# Two Helices on a Polar-Rimmed Groove: Designing a Binder for a Histidine Kinase Fragment

The target is a histidine kinase fragment from Bacillaceae, and its binding site poses a mixed chemical problem. Greasy residues (L12, L15, I52, A56, L60) lie among polar ones (S18, H53, Q54, N57) and charged ones (R17, K19, E21, E22, K51). A binder has to cover the first group without leaving the others poorly matched. The structures and outcomes here are all computed, not measured, so real binding may differ from what is described.

Target sequence: MEQRLEELREQLAPLCRSKAEEMALWGYDQVDPDLIWKVAAEDVRKKRTLKIHQVANAILSMKPNRLMDYLMKEMYRKK

The starting binder is a 66-residue minibinder that lays two helices across this site. Helix 1 carries L11, L15 and I18 towards the target's greasy patches; helix 2 brings D34, E37, F41, R44 and Y48.

Starting binder sequence: SREELERLKELLETLKRIAEEVEEELEEDEDEEDEEEARQFLRRASKYARRARREARRVLREEEEQ

Each step makes one or more substitutions in the incumbent, the best design so far. A substitution is carried forward only if the predicted result improves.

## The leucines of helix 1

Step 1 is L11Q. When you put L11Q into the binder, predicted affinity for the target falls, so the incumbent stays. Binder L11 sits on helix 1 against target L15 and S18. Glutamine hydrogen-bonds to S18 but loses the packing on L15. The likely reason is that a polar side chain makes a poor partner for a greasy one.

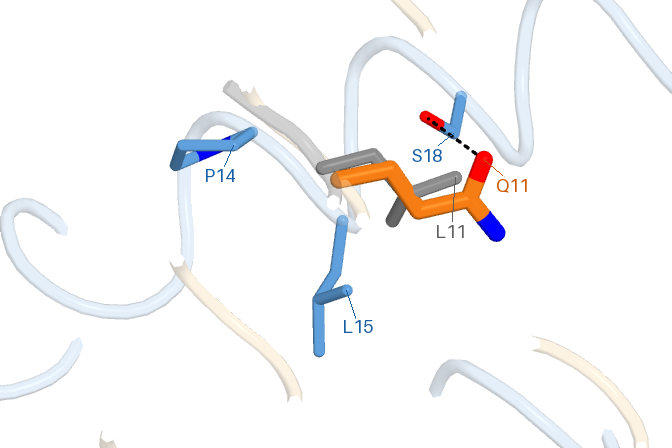
Close-up of L11Q near target residues P14, L15 and S18, with the old side chain in gray, the new one in orange and the target's residues in blue. Each close-up shows one of several predicted models, with close polar atoms joined by dashes; the discussion ignores those that don't recur across predictions.

Step 2 is L15Y, one helical turn further along. L15Y vs. the incumbent: predicted to be weaker, and it is dropped. The tyrosine still packs on target L15 and also reaches L60. Across the interface, however, E37 loses its hydrogen bond to Q54, and Y48 loses those to K19 and E22. Perhaps the larger ring disturbs how helix 2 settles.

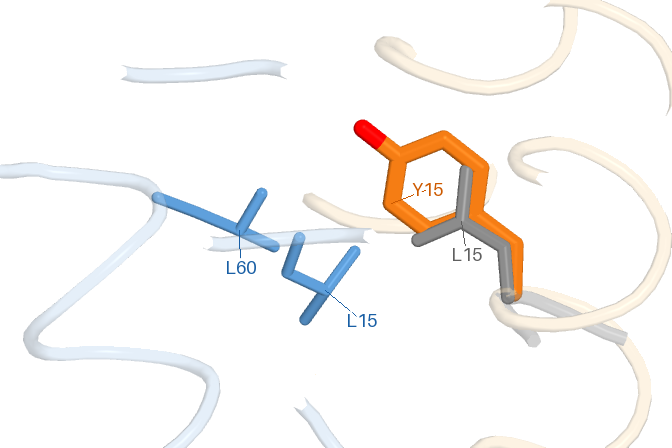
Close-up of L15Y with target residues L15 and L60.

## Helix 2 over N57 and L60

Step 3 is R44L. Re: R44L on this binder, it is predicted to bind the target more tightly, and it joins the incumbent. Arginine 44 hydrogen-bonds to target N57 and lies against L60 and S61. Leucine gives up that hydrogen bond and packs on N57 and L60. A plausible reading is that a greasy side chain suits L60 better than a charged one.

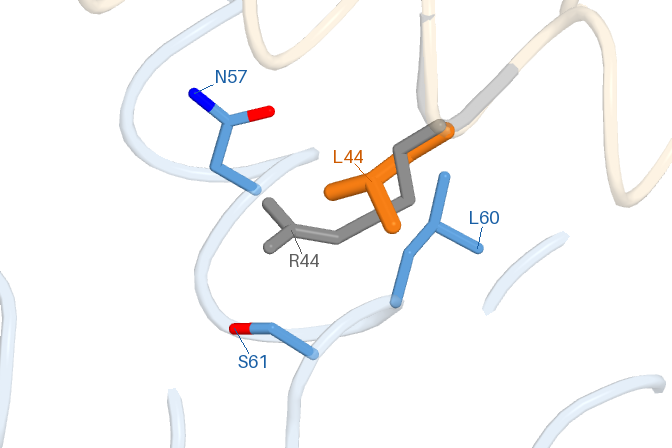
Close-up of R44L with target residues N57, L60 and S61.

## The start of helix 1

Step 4 is R7H. Once R7H is made, the predicted interaction with the target is strengthened, and histidine is carried forward. Arginine 7 forms a salt bridge with target E21. Histidine loses it but packs on P14, R17 and S18. Placing less positive charge beside the target's own R17 may help, though binder E10 also loses its salt bridge with R17.

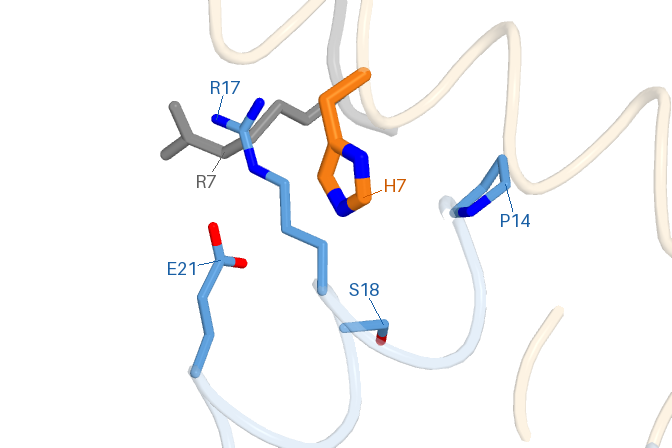
Close-up of R7H with target residues P14, R17, S18 and E21.

## Helix 2 from position 37 to position 48

Step 5 is L44T, which revisits the new leucine. When you put L44T into the binder, predicted affinity for the target falls, and leucine stays. Threonine keeps its contact with L60 but no longer packs on N57, and neighbouring Q40 lets go of N57 too. The smaller, more polar side chain probably covers too little.

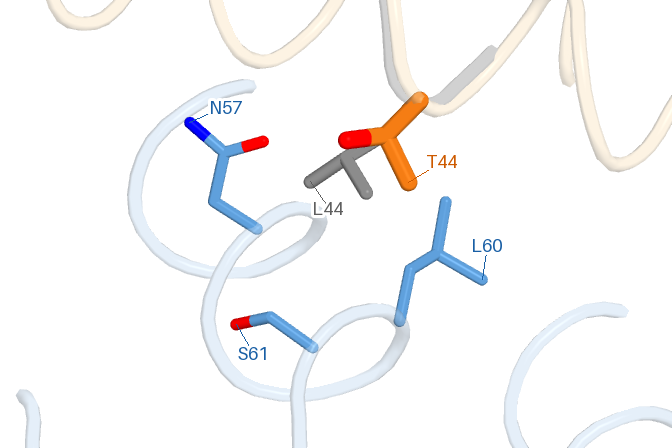
Close-up of L44T with target residues N57, L60 and S61.

Step 6 pairs E37L + Y48I. The pair vs. the incumbent: predicted to be far weaker, and both are rejected. In the incumbent, the E37 side chain hydrogen-bonds to Q54 and packs on it, while Y48 hydrogen-bonds to K19, E22 and the backbone of L60. Leucine 37 keeps only its backbone hydrogen bond to N57, and isoleucine 48 only its packing on L60. Neither new side chain can hydrogen-bond, which may explain the drop, but the pair doesn't show which change costs more.

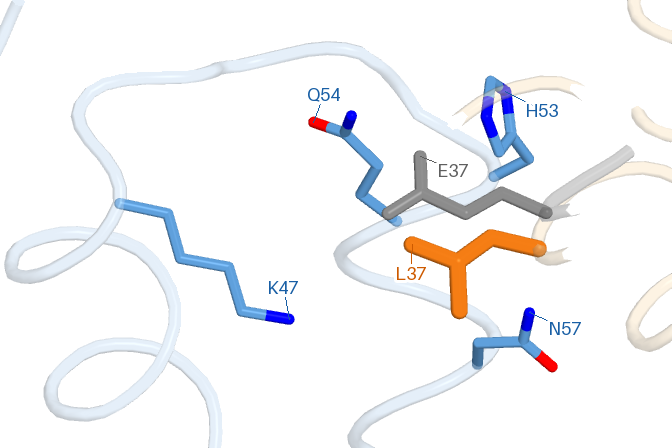
Close-up of E37L with target residues K47, H53, Q54 and N57.

Step 7 is E37D. Re: E37D on this binder, it is predicted to bind the target just as the incumbent does, so nothing changes hands. Aspartate is shorter but keeps the negative charge, and it retains every contact of E37: the hydrogen bond and packing at Q54, and the backbone hydrogen bond to N57.

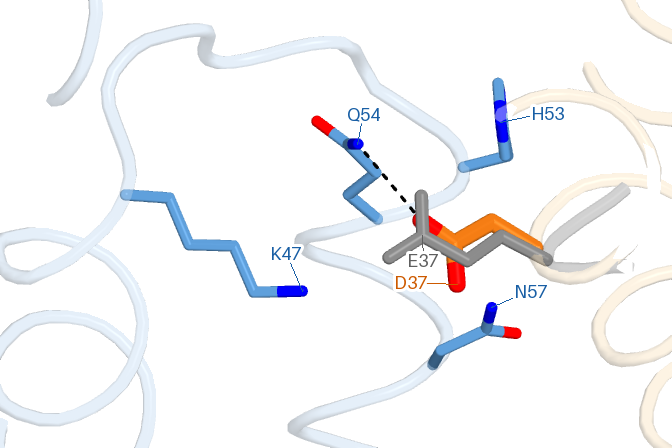
Close-up of E37D with target residues K47, H53, Q54 and N57.

## The greasy centre, positions 18 and 41

Step 8 pairs E25D + F41L. Once both are made, the predicted interaction with the target is undermined, and the incumbent stands. E25, on helix 1, makes only slight contact with target H53, and aspartate loses even that. F41 packs on H53 and A56; leucine touches both and adds N57. The listed contacts at 41 therefore don't explain the loss, although a leucine lacks the aromatic ring. The two substitutions can't be separated here.

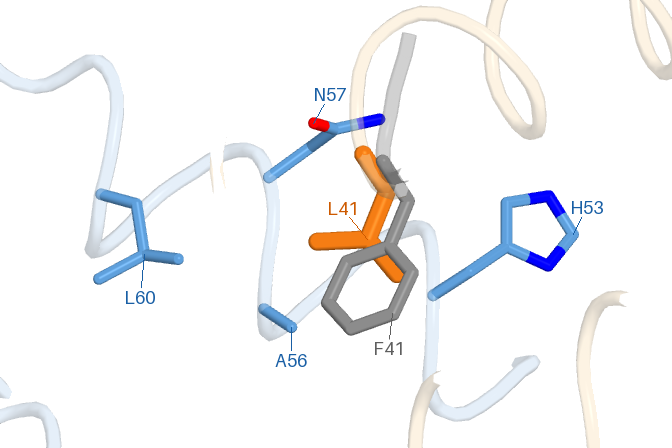
Close-up of F41L with target residues H53, A56, N57 and L60.

Step 9 is I18V, on helix 1. When you put I18V into the binder, predicted affinity for the target falls, and isoleucine remains. I18 packs on target I52 and H53; valine, one carbon shorter, reaches only I52. The lost bulk is a reasonable explanation, even though D34 gains a hydrogen bond to H53.

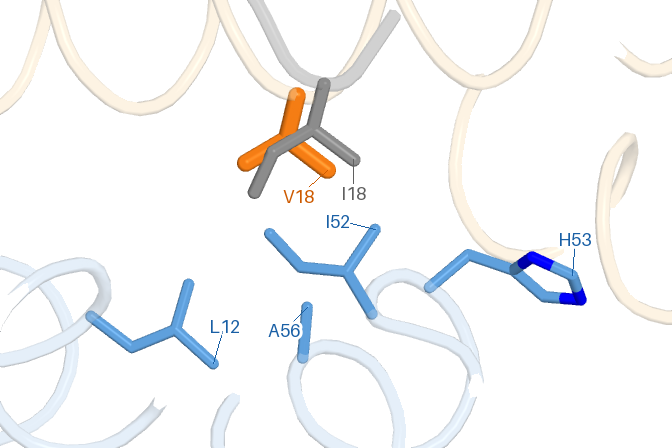
Close-up of I18V with target residues L12, I52, H53 and A56.

Step 10 pairs H7F + F41L. The pair vs. the incumbent: predicted to be weaker, and neither is kept. Phenylalanine 7 packs on the same P14, R17 and S18 as histidine does, and leucine 41 again covers H53, A56 and N57. What disappears is E37's contact with Q54. F41L has now been in two losing pairs, which is suggestive, but it has not been tried alone.

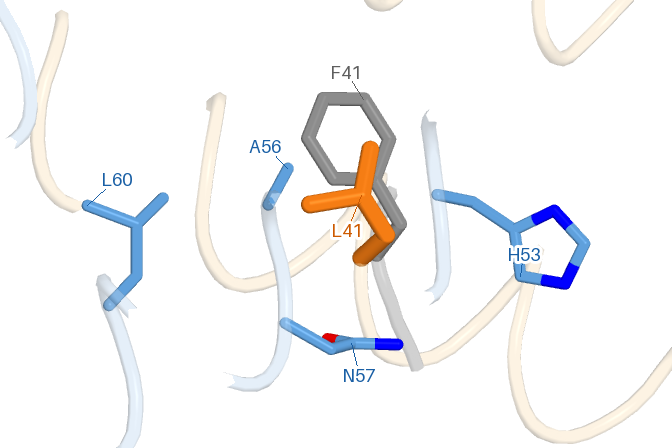
Close-up of F41L with target residues H53, A56, N57 and L60.

## Positions 44 and 48 again

Step 11 is L44S. Re: L44S on this binder, it is predicted to bind the target more loosely, so leucine stays once more. Serine barely reaches L60 and loses N57. As with threonine, a small polar side chain seems to leave the greasy surface of L60 undercovered.

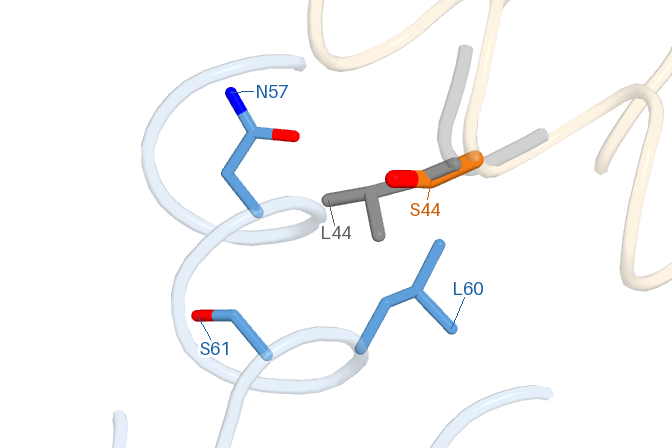
Close-up of L44S with target residues N57, L60 and S61.

Step 12 is Y48R. Once Y48R is made, the predicted interaction with the target is preserved at the incumbent's level, and tyrosine stays. Arginine gives up the hydrogen bonds to K19, E22 and the backbone of L60, but forms one to S18 and still packs on L60. Being long and polar, it may combine those two roles well enough to compensate.

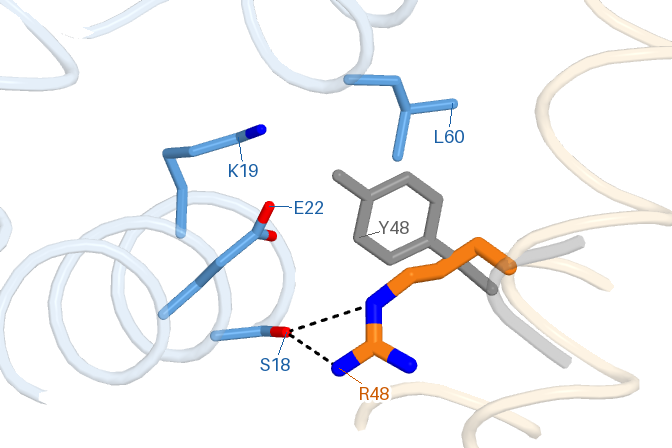
Close-up of Y48R with target residues S18, K19, E22 and L60.

## The lysine at the edge

Step 13 pairs D34E + E55N. When you put both into the binder, predicted affinity for the target rises, and both are carried forward. D34, early in helix 2, forms a salt bridge with target K51, and glutamate keeps it. Position 55 has no steady target contact before or after. The contacts don't explain the gain, and the pair doesn't show which substitution brings it.

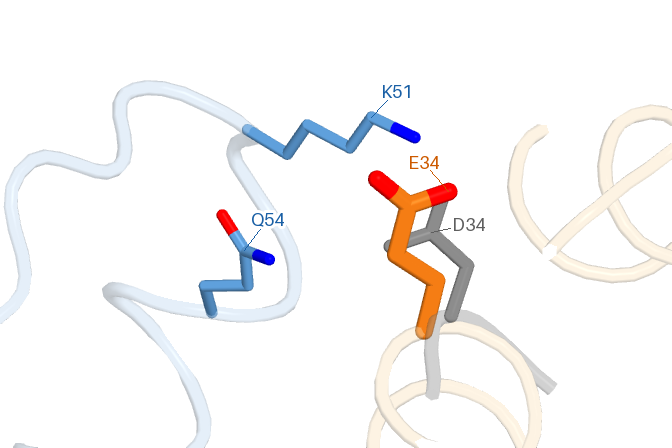
Close-up of D34E with target residues K51 and Q54.

## Both helices revisited

Step 14 pairs L11V + E37D. The pair vs. the incumbent: predicted to be weaker, and it is set aside. Valine 11 still packs on P14 but loses L15 and S18, while aspartate 37 again keeps all of glutamate's contacts. Since E37D alone made no difference earlier, the smaller side chain at 11 is the likelier cause, though not a proven one.

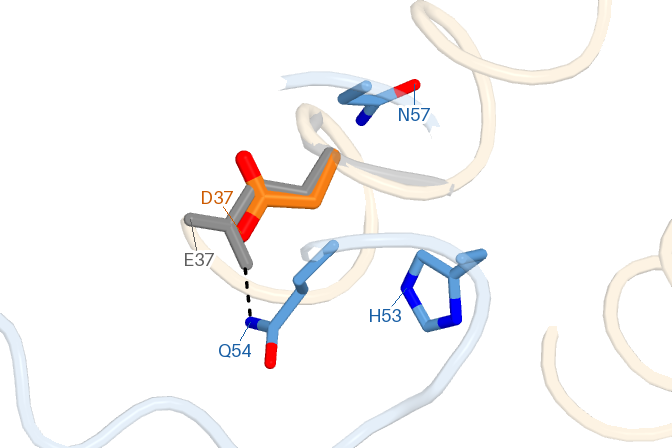
Close-up of E37D with target residues H53, Q54 and N57.

Step 15 is E37Y. Re: E37Y on this binder, it is predicted to bind the target far more loosely, and glutamate stays. Tyrosine loses the hydrogen bond and packing at Q54 as well as the backbone hydrogen bond to N57, which it now barely meets. A bulky ring probably doesn't fit where a compact acid does.

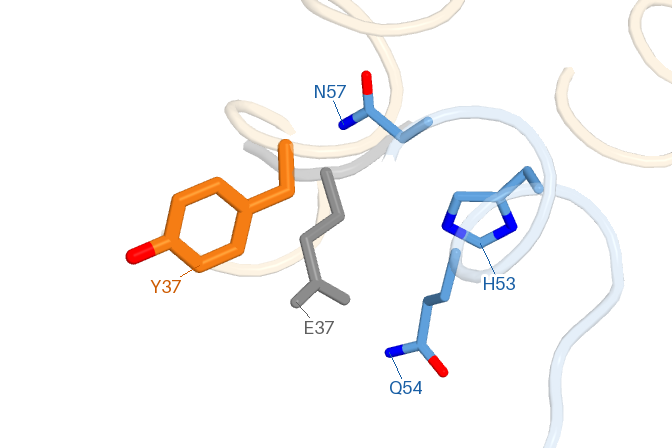
Close-up of E37Y with target residues H53, Q54 and N57.

Step 16 pairs E10A + L44T. Once both are made, the predicted interaction with the target is undermined, and the incumbent holds. Alanine 10 still packs on P14, as glutamate does. Threonine 44 keeps L60 but loses N57, a pattern already seen with a weaker prediction.

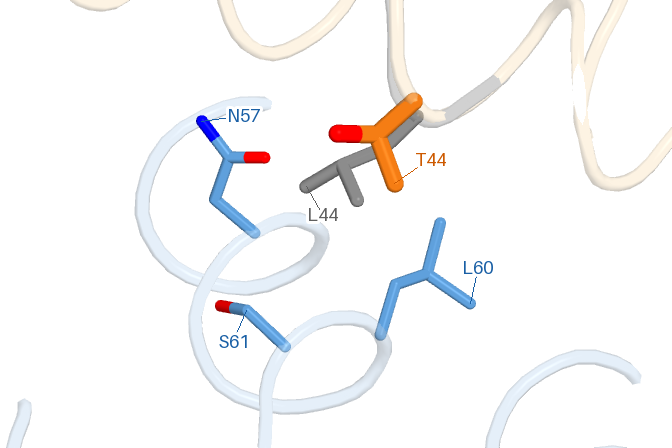
Close-up of L44T with target residues N57, L60 and S61.

Step 17 is L44T by itself. When you put L44T into the binder, predicted affinity for the target falls, and leucine is retained. This time threonine hydrogen-bonds to N57 and packs on L60, yet the result is still worse. Polarity at N57 apparently doesn't repay the lost greasy bulk.

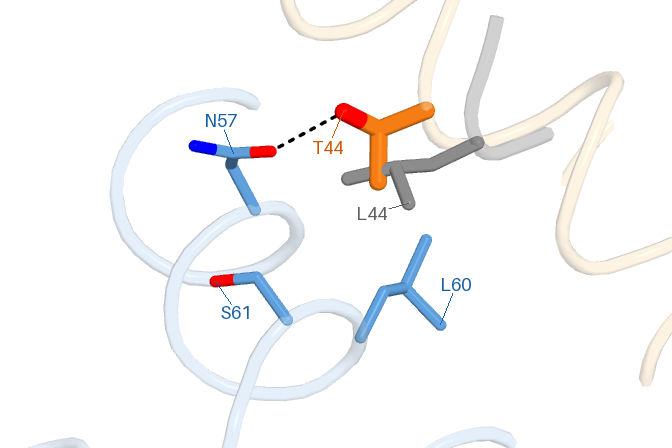
Close-up of L44T with target residues N57, L60 and S61.

Step 18 is E10A by itself. E10A vs. the incumbent: predicted to be equivalent, so glutamate stays. Both side chains pack on P14, and E10 has no salt bridge in the incumbent to lose.

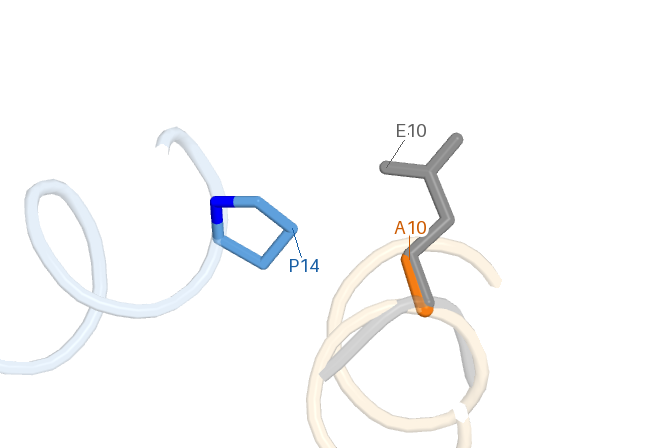
Close-up of E10A with target residue P14.

## The final design

The best design overall carries R7H, D34E, R44L and E55N, and is predicted to bind far better than the starting binder.

Final binder sequence: SREELEHLKELLETLKRIAEEVEEELEEDEDEEEEEEARQFLRLASKYARRARRNARRVLREEEEQ

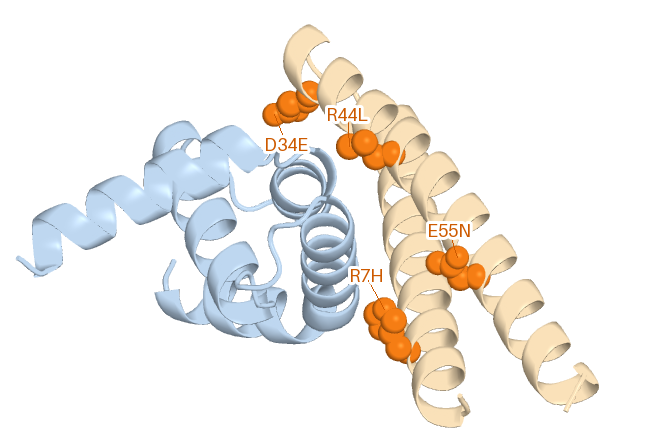
The whole final complex, with the target in pale blue, the binder in pale orange, and the side chains that differ from the start as orange spheres.

## What this target wants from a binder

The predictions favor a greasy centre with polar contacts around it. On helix 1, keep leucine at 11 and 15 and isoleucine at 18: a polar replacement at 11, a larger ring at 15 and a trimmed side chain at 18 all score as weaker. On helix 2, position 44 wants leucine over L60; arginine, threonine and serine all fare worse there. Phenylalanine at 41 looks worth keeping, with the caution that leucine was only tried alongside other changes.

Position 37 needs a short acid that can reach Q54. Glutamate and aspartate serve equally, tyrosine is strongly disfavored, and leucine belongs to a pair that fails badly. Position 48 accepts tyrosine or arginine, both able to pack on L60 and hydrogen-bond nearby; isoleucine is doubtful, having appeared only in that same failing pair.

At the edges, histidine at 7 is preferred to arginine beside R17, and position 10 tolerates alanine. An acid at 34 pairs with K51, and glutamate there is a reasonable choice, although its gain can't be separated from that of E55N. Above all, avoid giving up greasy coverage of L15 or L60 for a single new hydrogen bond: at positions 11 and 44, that exchange is predicted to lose.